Side-chain changes in a minibinder against SSUP-72

The site on Caenorhabditis elegans ssup-72, an RNA polymerase II subunit A C-terminal domain phosphatase, posed a problem of mixed chemistry. Its helices carried nonpolar side chains among acidic and basic ones, so a binder had to cover greasy surface while accommodating charges of both signs. All structures and outcomes here were computed predictions, not measurements.

The target sequence was: MEYSSKLRFAVSCSSNMNRSMEAHGILKKRGFNIESYGSGNQVKMPGPTVDKPNCYEFGPTTYEDIYADLTNKDLHLYTQNGLLHMVDRNRRIKSRPQRFQAETREFDIVLCLEERVFDQVVDFLNRSVGKSGNPVHVINIDIEDNAEEATFGAFFVADLCEKLERSEDFEEDIDQIITDLEENNPKRNLLHTICFY

The 92-residue starting binder was: GKQAMIDRSEYLIRMVKASNLSDDEKKQLVDGLNELIDAVRAGEPIERLRKLLRYVLQLLRKFKRLNPDEKSMEPMIDVILEVGEMVYKAGQ

Predicted complex (target, then binder):
């Protein structure tokens, strides 16, 4: 029996810097058809204080640009807090942070890593002019935005994607897959809705 | 299973010992990995294994930052992530 064609996955956080890139890296290494995005207006990263973030524009800004900028601003701070390591990891996966709302490709499954991102993605998809009518499943998985929780959250994301990929009819199975994962991970509550292109 | 976690963690210990990390850095990593191996053998709770994995991963990332010329750091991180996924699956 031949398996169906590979599912097209997208994963998004707000800035395409930490959580979505950790998931992207793990899923890409596992052979998934995966792209990653941020849904926010800007790429935001921690700065010297909570009220002085580092902000960059989606589109023209590369991870290389961000690495150079953080190095120039404060090599010691951004080495110590791990942000230079994170950006270095990111530039090995792809060249730049990408905004979900700028993408024209269609996906089968979009994974959002916090509810605000889920709302932004669903709103964008519902406002877009329909073309193909193809369904897209949007799933929210809340993951705290720190390096270790991004890593462990990515294991959960990969498990979900693997179960969806292995399903002979994922649309028939997706509700049960989500239920089973929630039963085995009682601190996680997933949101799921279907949008149409 | 348990044996796969132990085998990969022992492999990581060998990578650490073969590296150019400082003696202190090697000791911290080896001590953390032996504690993880001991916890796996003892059948300790998954939450304990996750805590030990988090600690080893934090050390590996810290030492990667401190040792930019040590090329084995990325392969080491890959190995601990494999163990991390095994621990995740064991908790399912």

The binder faced the target with helix 3, which included positions 50 to 65, and helix 4, which included positions 74 to 88. Each variant was built on and compared with the template, meaning the best design up to that point.

The first variant, p.Leu81Tyr, replaced a helix 4 leucine that only grazed target Thr151 and Phe155. It was predicted to bind more tightly and became the template. The tyrosine hydrogen-bonded to target Glu22 and lay against Ile26, suggesting that a ring with a polar tip suited this mixed surface.

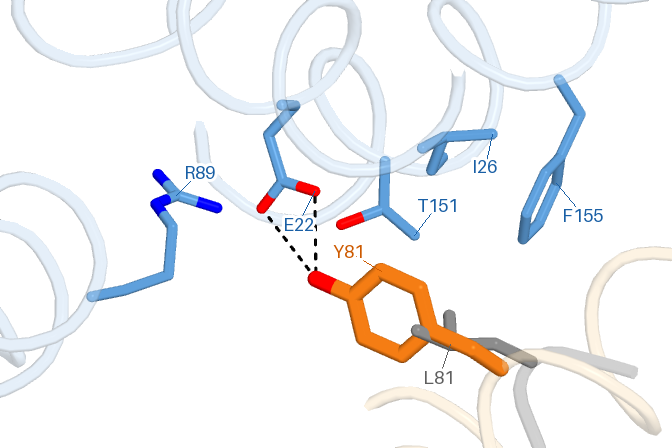
The change p.Leu81Tyr, with the old side chain gray, the new one orange, and target residues including Glu22, Ile26 and Phe155 blue. These views use one predicted model apiece and draw its polar contacts as dashes; a bond that most other predictions lack is treated as absent in the text.

Next, p.Tyr81Asn put a small amide in place of the ring touching target Glu22 and Ile26. The modelled interaction got far weaker, and tyrosine stayed. No reliable pose emerged, but asparagine was probably too short and polar to serve both partners.

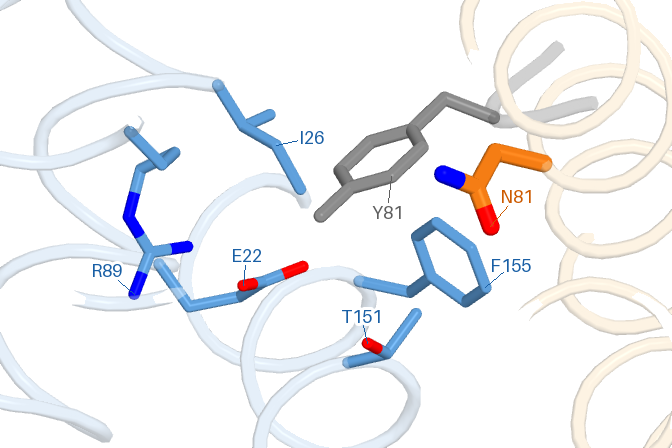
The change p.Tyr81Asn beside target Glu22, Ile26 and Phe155.

In helix 3, p.Leu57Thr and p.Arg61Gln came together. Leu57 had brushed target Thr151, while Arg61 had formed a salt bridge with target Glu22 and a hydrogen bond with His85, close to the like-charged Arg89. By the model, this variant was far less likely to bind, and it was dropped. Its placement was uncertain. Losing the salt bridge was a plausible cause, though either change could have been responsible.

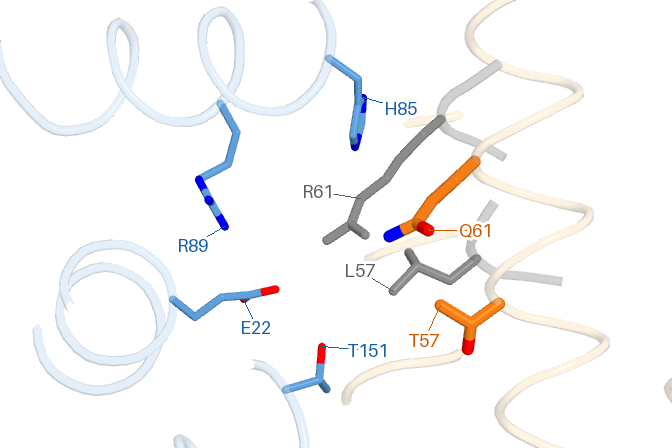
The changes p.Leu57Thr and p.Arg61Gln with target Glu22, His85, Arg89 and Thr151.

The change p.Gly84Trp enlarged a helix 4 residue in faint contact with target Phe152 and Phe155. It was predicted to diminish binding greatly, so glycine remained. There was no dependable complex to inspect, but the bulky indole may have lacked room between the helix and those rings.

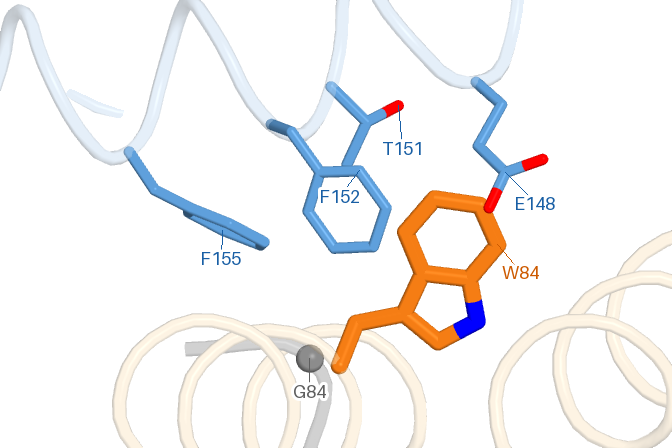
The change p.Gly84Trp near target Thr151, Phe152 and Phe155.

With p.Leu53Val, a helix 3 side chain resting on target Phe152 was shortened. Predicted binding was about the same, and the template kept leucine. Valine still reached Phe152, so either nonpolar residue apparently sufficed.

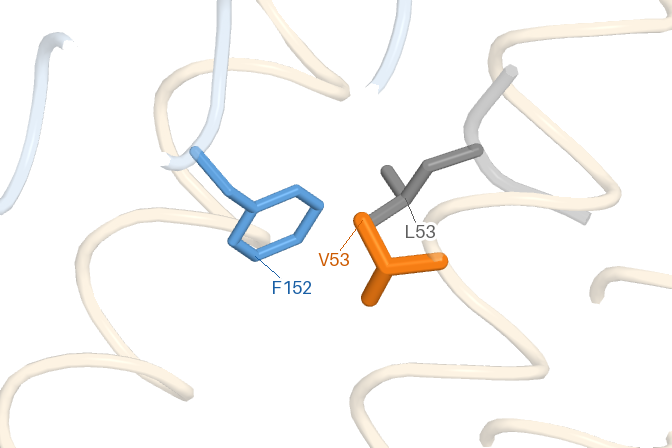
The change p.Leu53Val next to target Phe152.

In helix 4, p.Glu85Leu replaced a glutamate that paired with target Arg30 and leaned on Phe155. The variant was predicted to bind more weakly and was set aside. Leucine touched target Ile26, Arg30 and Phe155, but the binder shifted and its Tyr88 lost hold of target Asp159. Extra nonpolar contact seemingly could not repay the lost polar interactions.

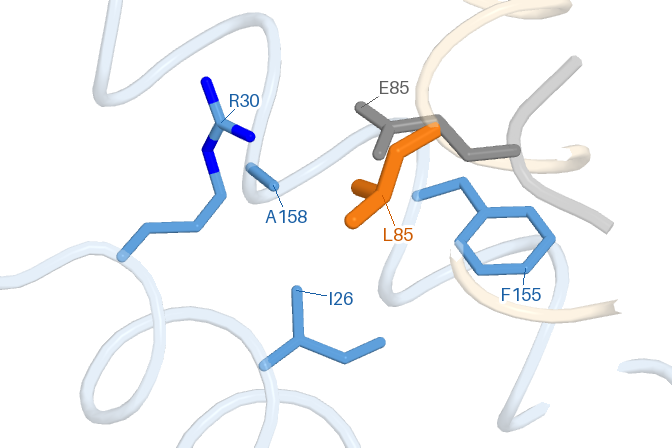
The change p.Glu85Leu among target Ile26, Arg30 and Phe155.

At the end of that helix, p.Gly91His added a ring where glycine had skimmed target Asn184. The modelled interaction got weaker, leaving the template unchanged. Histidine made only marginal contact with target Asn184 and Asn185, and binder Gln92 lost its hydrogen bond to Asn185. The ring may have disturbed its neighbor while offering little itself.

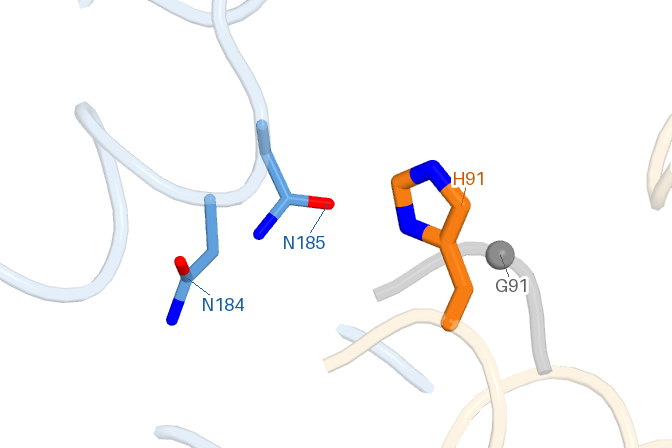
The change p.Gly91His beside target Asn184 and Asn185.

Another variant combined p.Gln58Met and p.Arg65Val in helix 3. Gln58 had no consistent partner, whereas Arg65 had hydrogen-bonded to target Thr79. The pair was predicted to boost binding greatly, and both changes were carried forward. Met58 likewise lacked a steady contact, but Val65 nestled against target Thr79, Leu84 and His85, and binder Leu66 also reached Thr79. Closer nonpolar packing may have helped, although neither change was tested alone.

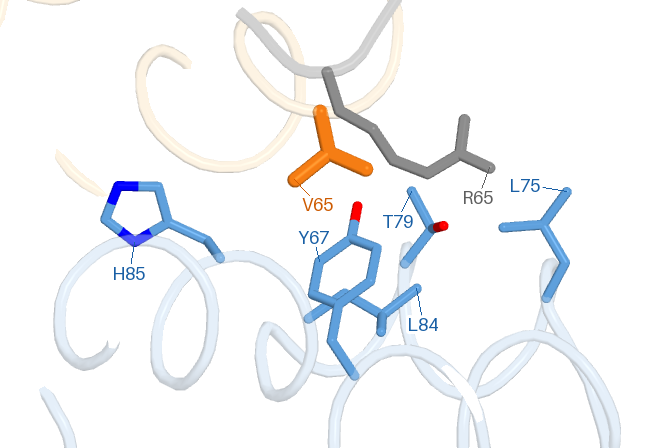
The change p.Arg65Val with target Thr79, Leu84 and His85.

Nearby, p.Lys64Arg exchanged a lysine that touched target His85 and formed a salt bridge with Asp88, near the positive Arg92. The model rated this variant more likely to bind, and it became the template. Arginine kept the bridge and lay against target Arg92 despite their like charges, perhaps because flat guanidinium groups can stack. Contacts also shifted elsewhere, with binder Arg54 gaining a hydrogen bond to the backbone of target Ala147.

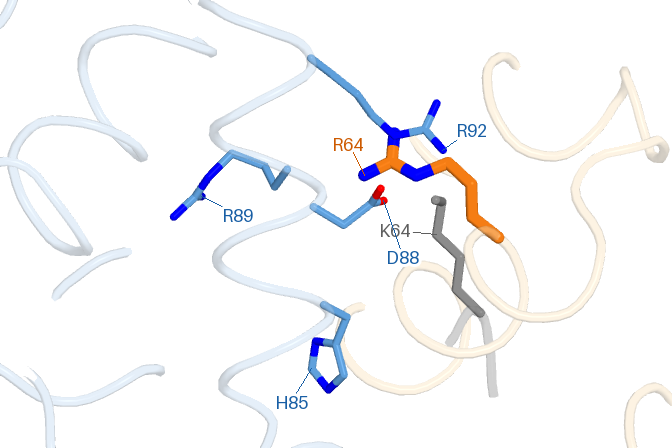
The change p.Lys64Arg near target His85, Asp88 and Arg92.

On this template, p.Tyr81Leu restored the starting residue where tyrosine had engaged target Glu22, Ile26 and Phe155. The variant was predicted to bind more weakly, and tyrosine was retained. Leucine scarcely reached Glu22 and Phe155, supporting the inference that this position needed both length and a hydrogen-bonding tip.

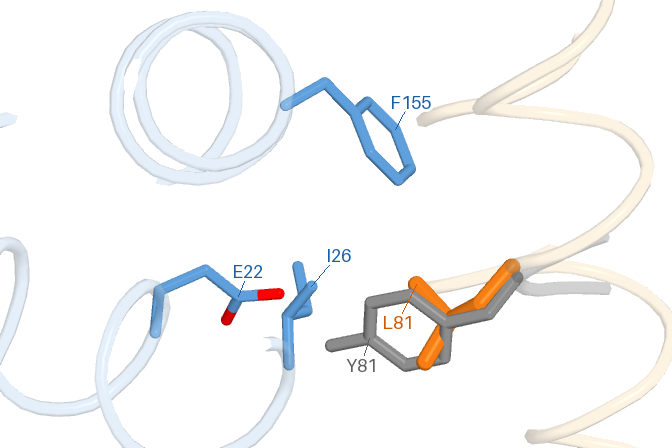
The change p.Tyr81Leu with target Glu22, Ile26 and Phe155.

The change p.Tyr88Glu replaced a helix 4 ring that lay across target Phe152, Phe155 and Phe156 and hydrogen-bonded to Asp159. The modelled interaction became much weaker, and the change was discarded. Of those partners, glutamate kept only Phe152. It probably left the aromatic patch poorly covered while bringing negative charge toward Asp159.

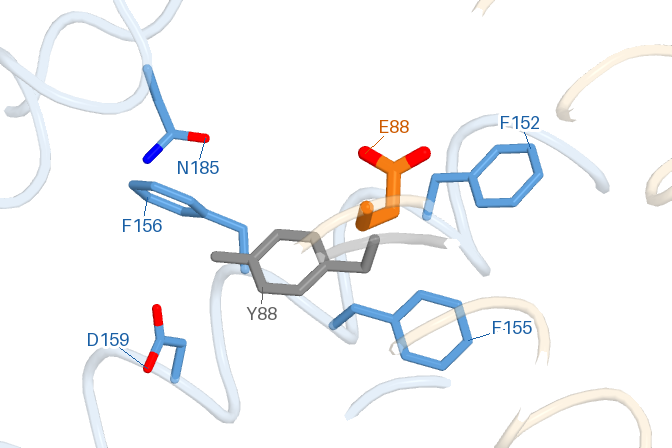
The change p.Tyr88Glu facing target Phe152, Phe155, Phe156 and Asp159.

The pair p.Arg50Met and p.Arg61Gln removed positive charges from helix 3. Arg50 had touched target Glu148 and Phe152 and paired with Glu149, while Arg61 had paired with target Glu22 and touched His85 and Arg89. Together the changes were predicted to diminish binding, and neither was kept. Met50 met target Phe152 and Phe155, but Gln61 only brushed His85 and Arg89. The lost salt bridges were a likely cause, though their separate costs remained unknown.

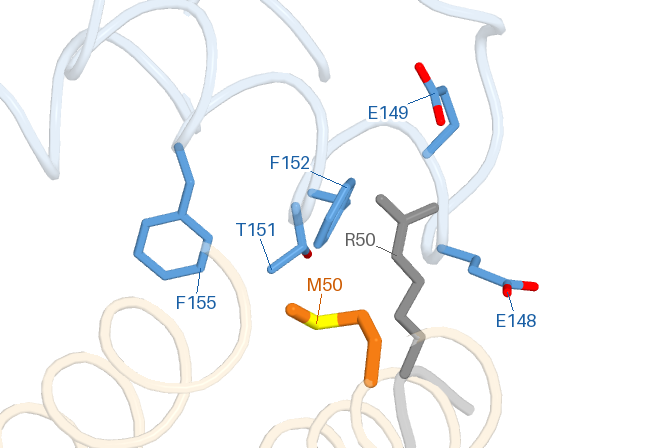
The change p.Arg50Met among target Glu148, Glu149, Phe152 and Phe155.

In the same helix, p.Glu47Lys accompanied p.Arg64Tyr. Glu47 had grazed target Glu148, and Arg64 had bridged to target Asp88 alongside Arg92. By the model, the variant was slightly less likely to bind, so the template stood. Lys47 sat near the like-charged target Lys187, while Tyr64 hydrogen-bonded to target Arg92 but gave up the bridge. Either electrostatic cost might have explained the small decline.

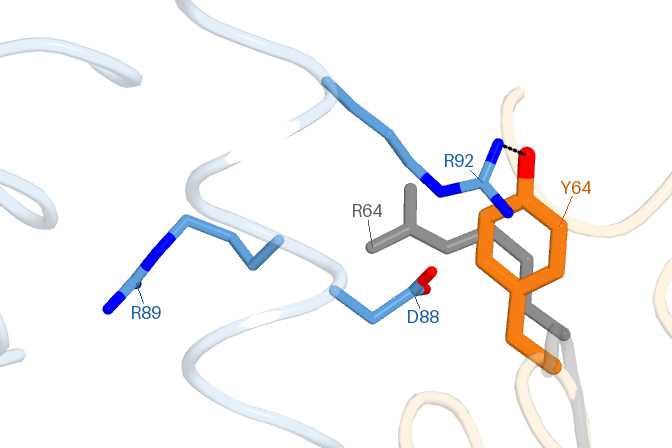
The change p.Arg64Tyr beside target Asp88, Arg89 and Arg92.

With p.Arg54Tyr, a ring replaced the helix 3 arginine that hydrogen-bonded to the backbone of target Ala147 and contacted Ala147, Glu148 and Thr151. The modelled interaction was essentially unchanged, and the change was not adopted. Tyrosine preserved the hydrogen bond and the contacts with Ala147 and Glu148, suggesting that positive charge was dispensable here.

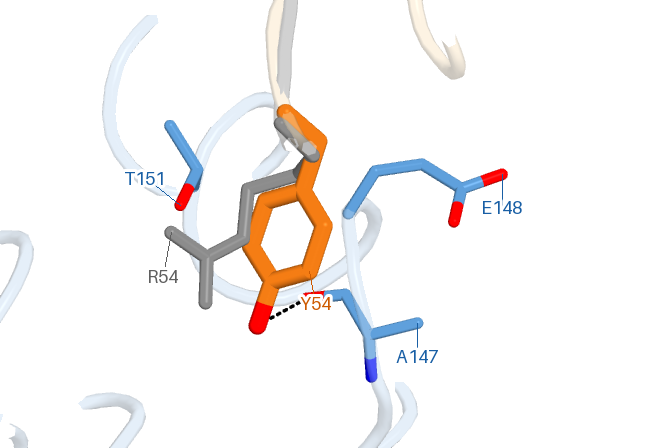
The change p.Arg54Tyr with target Ala147, Glu148 and Thr151.

The changes p.Val65Leu and p.Gln92Thr were made together. Val65 had rested against target His85 and Asp88, and the terminal Gln92 had lightly touched target Asp159, Asn184 and Asn185. Predicted binding held about level, and the template stayed as it was. Leu65 additionally reached target Tyr67 and Leu84, and Thr92 settled against Asn184. Losses elsewhere, including the bridge from binder Arg50 to target Glu149, may have offset these gains.

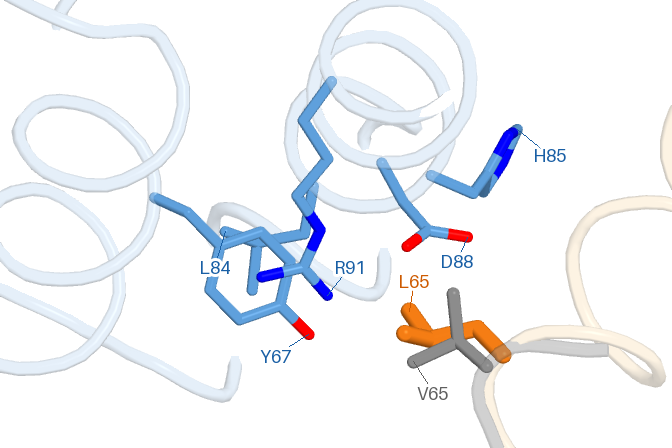
The change p.Val65Leu among target Tyr67, Leu84, His85 and Asp88.

The change p.Arg54Ile put a branched hydrocarbon where arginine had met target Ala147, Glu148 and Thr151. This variant was predicted to bind slightly more tightly and became the template. Isoleucine lost the backbone hydrogen bond but kept those neighbors and added target Phe152, while binder Met58 reached target Ala147. Better nonpolar packing may have narrowly outweighed the missing bond.

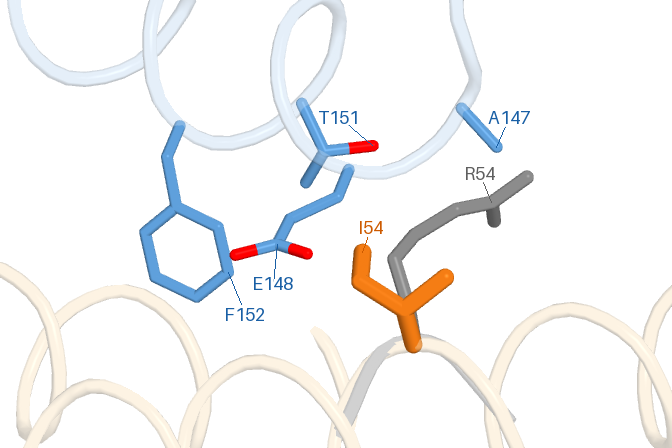
The change p.Arg54Ile near target Ala147, Glu148, Thr151 and Phe152.

That variant was the best overall, carrying p.Arg54Ile, p.Gln58Met, p.Lys64Arg, p.Arg65Val and p.Leu81Tyr. It was predicted to bind far more tightly than the start, through a confidently modelled interface.

Its sequence was: GKQAMIDRSEYLIRMVKASNLSDDEKKQLVDGLNELIDAVRAGEPIERLRKLLIYVLMLLRKFRVLNPDEKSMEPMIDVIYEVGEMVYKAGQ

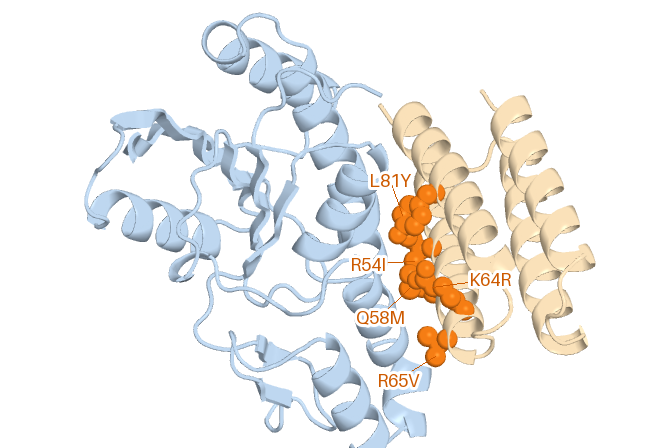
The whole final complex, with the target pale blue, the binder pale orange, and side chains differing from the start as orange spheres.

Overall, the predictions favored a nonpolar center bordered by matched charges. On binder helix 4, they favored Tyr88 over the target's phenylalanine patch and Tyr81 against target Ile26, each with its hydroxyl bonded to a carboxylate, and Glu85 opposite target Arg30. On helix 3, they favored leucine or valine at 53 and, narrowly, isoleucine at 54 against target Phe152, along with Met58 and Val65 as a pair. Arginine was preferred at binder position 64, facing target Asp88. Arginines at 50 and 61 matched target Glu149 and Glu22, though the evidence for them came only from combined changes. The predictions disfavored bulky replacements for the binder's glycines at 84 and 91, smaller residues in place of either interface tyrosine, and trading the salt bridge at 85 for nonpolar contact.